Designing a minibinder for an Allomuricauda response regulator

The target is a two-component response regulator from Allomuricauda, or possibly one domain of it.

Target sequence: MPKVKKLKSVLLIDDDEVTNYINTIILKKAGCFQEIHAYRDGRAALNFLSELIEKRKQLPEILLLDVNMPKMSGWEFMEEYGQLDRHYLQHTMVIMLSMSLNPDDQLKLVEYDLVKGFKNKPLSEETVHGLVEEYLLNKESHQS

Starting binder, 69 residues: PPKKLTYEELLAKAERLKDIIIFGKNHPDEKDDELEDERYEIVDLVIETGQIEEFMKLLKKAVAEAEAQ

A model of the two together, with the target as the first chain:
């Protein structure tokens, strides 16, 4: 079995309690992260990120964000997220989670350079391992 | 691959995981290593049989019904 390199943390944002519960278990089983942070509320997640920035701490390396949330959609979240200090955002890979893609969501991907792609819900260990590999390849490419 | 669970077996696993979820919500400061292991075992089995999507539908229904009480 190939050994999986650990990242520091992942942030999961999804209003569906059962989906968050299952995805958290899958993230734990994948074994790629020292910490897993899960929120059901986009505002609460923004507050968490703002607190990390105030303390000059690293943001989670991967952010998994549900598109369809009732109070603050994933895209509305991205509007506020993009206003945070870019120095901290540059090391986070943002992936949108969706049951299915629609044409409007694909157009928004073009408009949001911070969003690196889409994945279906629920996660799989294979998807998680693939995201970590992609993150590490991008990091090496930018550091050389 | 492992033998698929029957509908009744899959439903029983969903009802059991629902019980574990509800217990954790009612006892947020309590740790129970056996319950933690059991939730992993349930999810592992359901993934290994290829039934995670059907399982999640059953689990969502079970949790919603329990919280409506």

All structures and binding changes here are computed predictions, not experimental observations.

1. Q: Is it correct to say that L17I, I20A and L59F together outperform the template, the best design so far and for now the starting binder? A: Incorrect; the variant is predicted to underperform badly. In the binder's first helix, I17 still rests on target Y21 and position 20 still only grazes it. In the third helix, F59 keeps leucine's contacts with target V18 and I22 and also reaches target Y21. These contacts do not explain the loss.

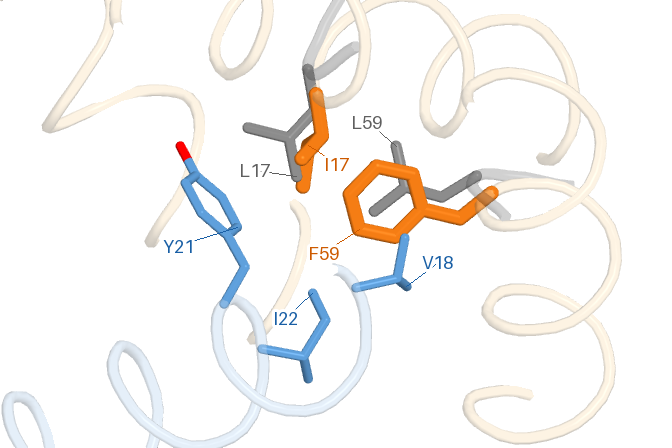
L59F and L17I beside target V18, Y21 and I22, with old side chains gray, new ones orange and target residues blue. Only one of the repeated predictions is pictured each time, with dashes for its possible hydrogen bonds; the discussion ignores those that don't recur across predictions.

2. Q: What binding outcome is expected from I21V, K25R and L59Q? A: Likely much impaired, with no reliable placement on the target. In the template, binder I21 touches target Y21, K25 forms a salt bridge with target E17, and L59 lies against target V18 and I22. Polar glutamine may suit that hydrophobic pair poorly, though any of the swaps could be responsible.

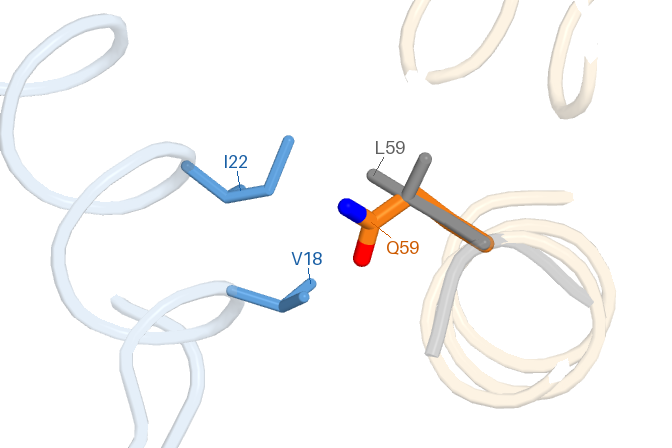
L59Q near target V18 and I22, with the variant laid onto the template's pose.

3. Q: Do P1M, K3P and R39S bring about stronger binding? A: No; predicted binding roughly matches the template. Binder loop positions 1 and 3 make no lasting target contact before or after. In the second helix, R39 leans on target Y21 and I25 but sits near the like charge of target K28. Serine gives up both the packing and the repulsion, which may offset each other.

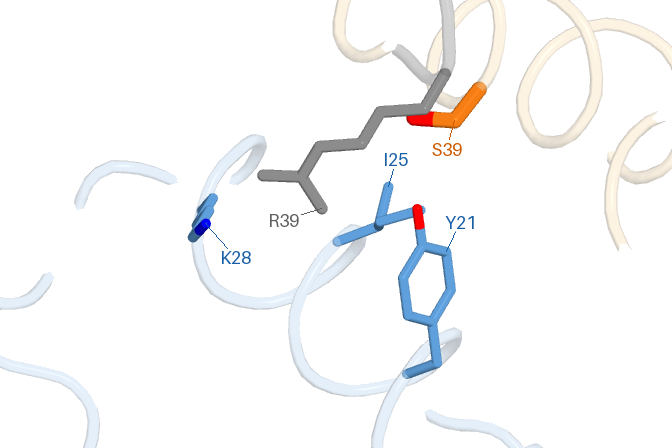
R39S with target Y21, I25 and K28.

4. Q: What does V63K do to binding? A: It sharply weakens predicted binding. Valine in the binder's third helix sits against target V18. Lysine still touches V18 and adds a salt bridge to target E17, but binder L59 loses contact with target I22. A compact hydrophobic side chain seems to matter more here than an extra charge pair.

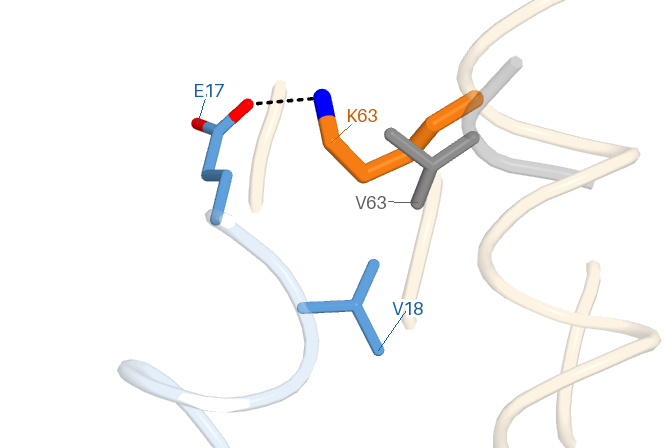
V63K with target E17 and V18.

5. Q: May I ask whether V43A reduces the binder's hold on the target? A: Yes, the modelled hold is greatly reduced. Valine in the binder's second helix presses against target I25, which alanine scarcely reaches. Binder M56 picks up target V18, but this apparently cannot make up for the lost hydrophobic packing.

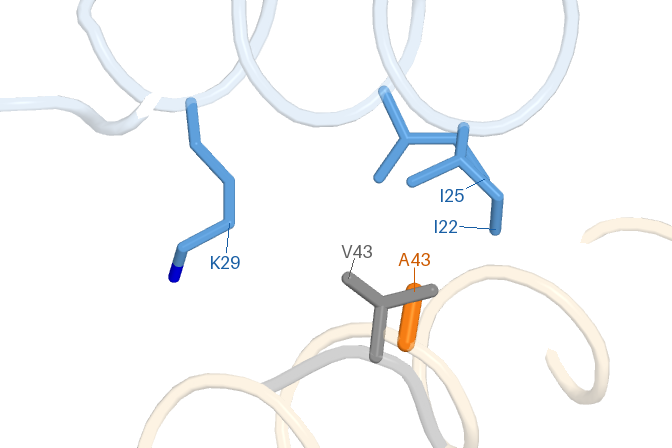
V43A with target I22, I25 and K29.

6. Q: Can you tell me whether binding gets worse or better with K25E, Y40A and F55M? A: Far worse, most likely, and no dependable complex is predicted. K25E puts a negative charge where the binder paired with acidic target E17. Y40A removes a ring that covered target I25, while binder F55 only brushed target I22. Charge repulsion is a plausible cause, but it is not tested alone.

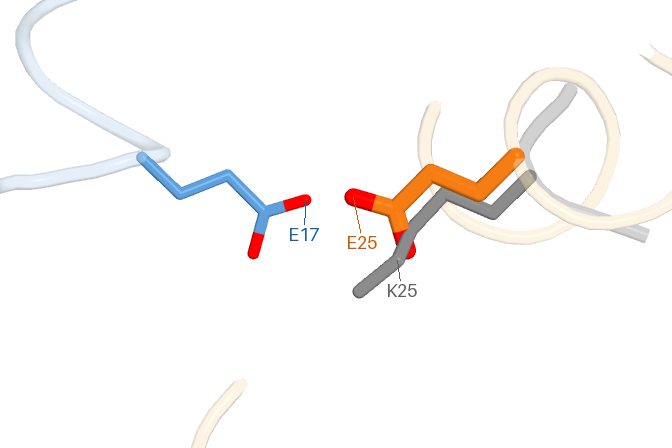
K25E near target E17, with the variant laid onto the template's pose.

7. Q: Is it correct to say that K60R outperforms the template? A: Correct; it is predicted to bind better. Arginine in the binder's third helix keeps lysine's salt bridge to target D16 and its packing on target D16 and V18. It adds a hydrogen bond to target T19, and binder M56 gains contact with target V18. Arginine's broad, branched tip probably lets it serve D16 and T19 at once. This variant becomes the template.

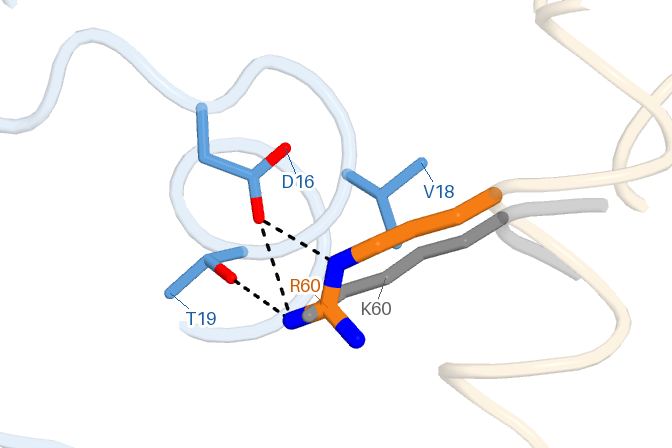
K60R with target D16, V18 and T19.

8. Q: What binding outcome is expected from R39A, Y40V and E67Q? A: Likely comparable, so the template stands. Binder A39 gives up arginine's hydrogen bond to target Y21, most of its packing and its repulsion with target K28. Binder V40 touches target K29 instead of I25 and K28. Binder Q67 turns a like-charge encounter with target E17 into a hydrogen bond. Gains and losses may cancel.

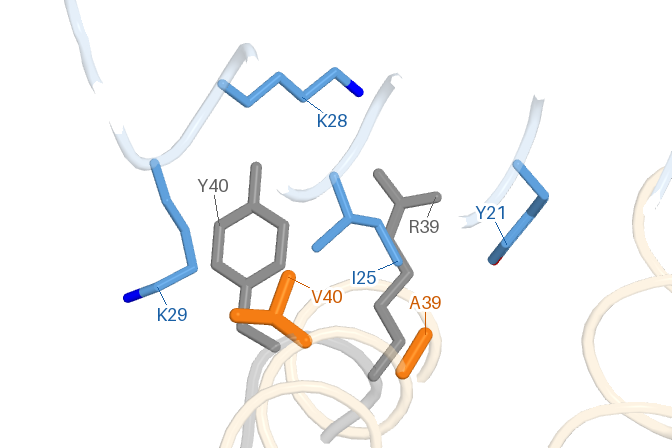
R39A and Y40V with target Y21, I25, K28 and K29.

9. Q: Do V43Q, D44Q and I52T bring about stronger binding? A: No, predicted binding weakens greatly, and the binder's placement becomes uncertain. In the template, binder V43 meets target I25, I52 meets target P122, and D44 forms a salt bridge with target K29, though near acidic E125. Making hydrophobic positions polar and removing that bridge could each hurt; their effects cannot be separated.

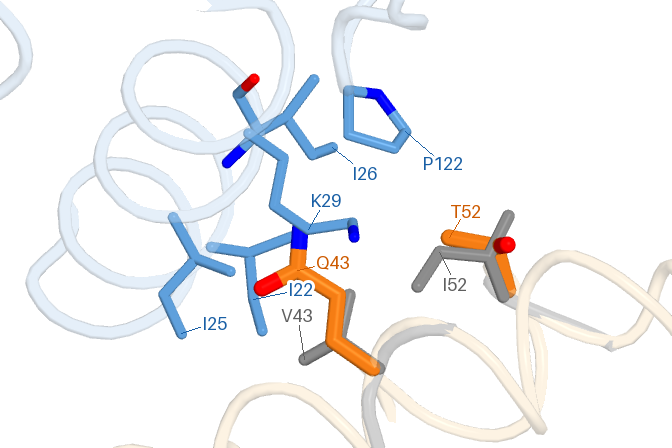
V43Q and I52T near target I22, I25, I26, K29 and P122, with the variant laid onto the template's pose.

10. Q: What does I21Y do to binding? A: Nothing notable; predicted binding holds steady, and the swap is not kept. Like isoleucine, the binder's tyrosine rests on target Y21, and it also packs against and hydrogen-bonds to target E17. Binder V43 gains target I22 and I26, and binder E53 reaches target M99, while binder M56 loses target V18. Added contacts evidently need not mean a better design.

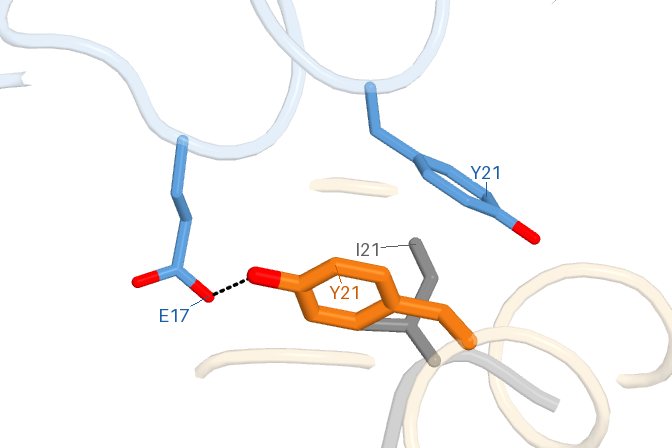
I21Y with target E17 and Y21.

11. Q: May I ask whether R60Y reduces the binder's hold? A: Yes, the predicted hold drops steeply, and no trustworthy pose emerges. Tyrosine cannot reproduce arginine's salt bridge to target D16, and its rigid ring may fit poorly by target V18 and T19. Since lysine and arginine both fare better, positive charge appears important here.

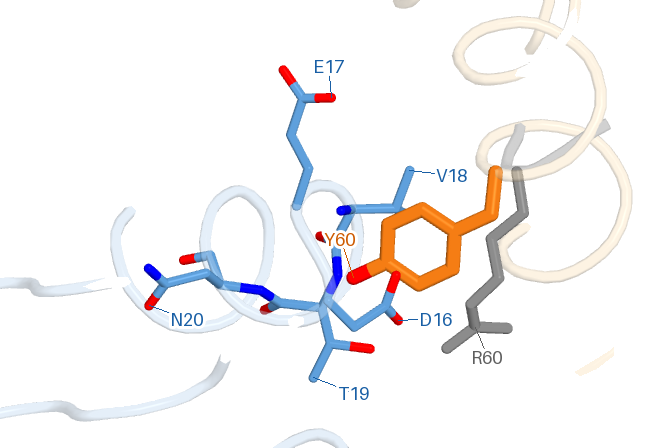
R60Y near target D16, E17, V18, T19 and N20, with the variant laid onto the template's pose.

12. Q: Can you tell me whether binding gets worse or better with Y40L? A: Most likely neither, so the template stays. Binder Y40 lies across target I25 and K28, whereas leucine keeps only I25. The aromatic ring seems dispensable when another hydrophobic side chain takes its place.

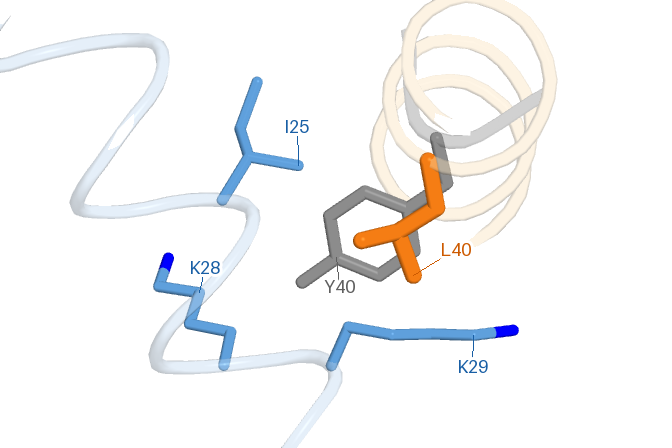
Y40L with target I25, K28 and K29.

13. Q: Is it correct to say that I20L, R39Y and F55Y together outperform the template? A: Incorrect; they are predicted to do far worse, with no convincing docked arrangement. Binder I20 and F55 only skim target Y21 and I22, respectively, and round 3 suggests binder R39 is replaceable. The lost contacts therefore explain little. The new side chains might crowd the interface or disturb the binder's own core.

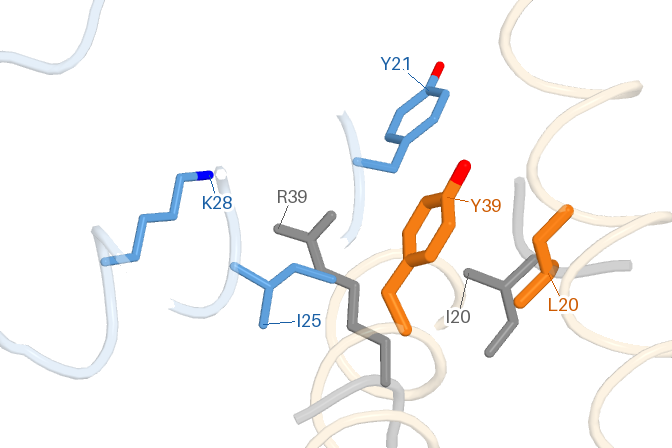
R39Y and I20L with target Y21, I25 and K28.

14. Q: What binding outcome is expected from L17F, I21W and Y40Q? A: Likely severely impaired. Binder F17 stays on target Y21, and W21 spreads from that residue onto target E17 and V18. Meanwhile, binder Q40 loses target K28 and hardly reaches target I25, which binder R39 also leaves. The larger rings may shift the binder, or uncovering I25 may be the main cost.

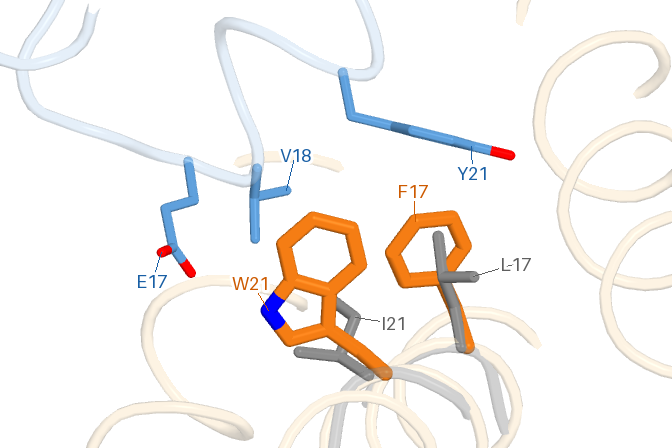
I21W and L17F with target E17, V18 and Y21, with the old binder laid onto the new pose.

15. Q: Does E36Q bring about stronger binding? A: No; computed binding is about level, and the template is unchanged. Glutamate in the binder's second helix only just reaches target K28, and glutamine makes no persistent contact. These opposite charges probably meet too loosely to matter.

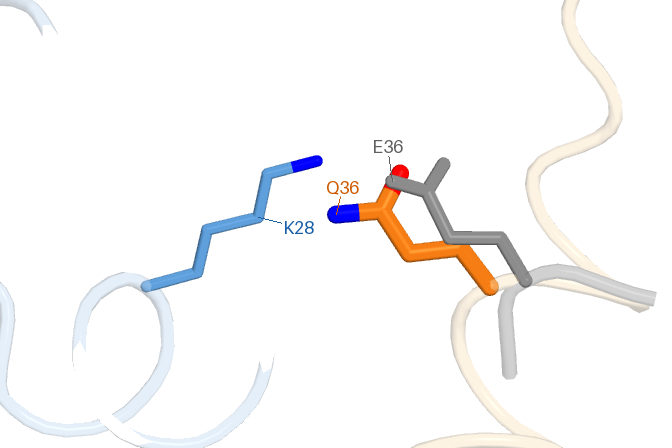
E36Q with target K28.

16. Q: What do I21Y, P28G and E53H do to binding? A: They strengthen predicted binding, and all are carried forward. Binder Y21 again hydrogen-bonds to target E17 and packs on target E17 and Y21. Binder H53 touches target M99, where the template's glutamate has no stable contact, while loop position 28 has none before or after. Binder L17 gains target I25, V43 gains target I26, and R39 loses its packing on target Y21. As I21Y alone is neutral, the gain probably needs one or both of the other swaps.

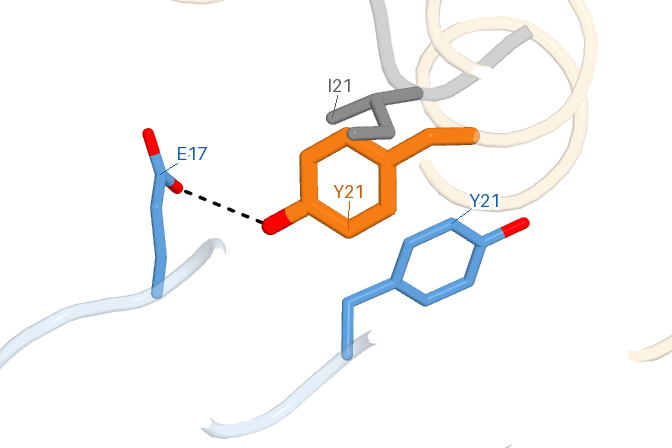
I21Y with target E17 and Y21.

The best design overall comes from round 16 and carries I21Y, P28G, E53H and K60R. It is predicted to bind better than the starting binder, with a confidently modelled interface.

Final binder: PPKKLTYEELLAKAERLKDIYIFGKNHGDEKDDELEDERYEIVDLVIETGQIHEFMKLLRKAVAEAEAQ

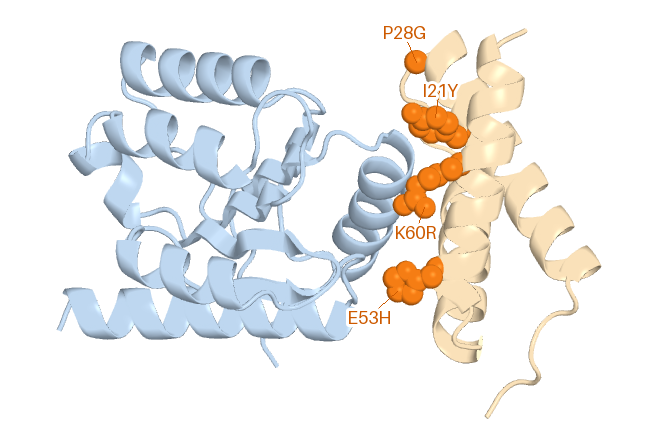
The whole final complex, with the target pale blue, the binder pale orange and side chains that differ from the start as orange spheres.

The predictions favor a binder that covers the target's hydrophobic patch of V18, Y21, I22, I25 and I26. Valine at binder positions 43 and 63 has the clearest support. Binder L17, I52, M56 and L59 complete the nonpolar surface, though none is tested alone. Position 21 accepts isoleucine or tyrosine, and position 40 tyrosine or leucine.

Around this patch, the predictions favor complementary charges, above all arginine at binder position 60 for target D16 and T19. Binder K25 pairs with target E17 and D44 with target K29, on less direct evidence. Binder position 36 tolerates losing its charge, and position 39 accepts small residues.

The models argue against shrinking binder V43, putting lysine at 63 or replacing R60 with tyrosine. Combined swaps also suggest caution with polar residues at 43, 52 and 59, an acid at 25, and several bulky additions at once.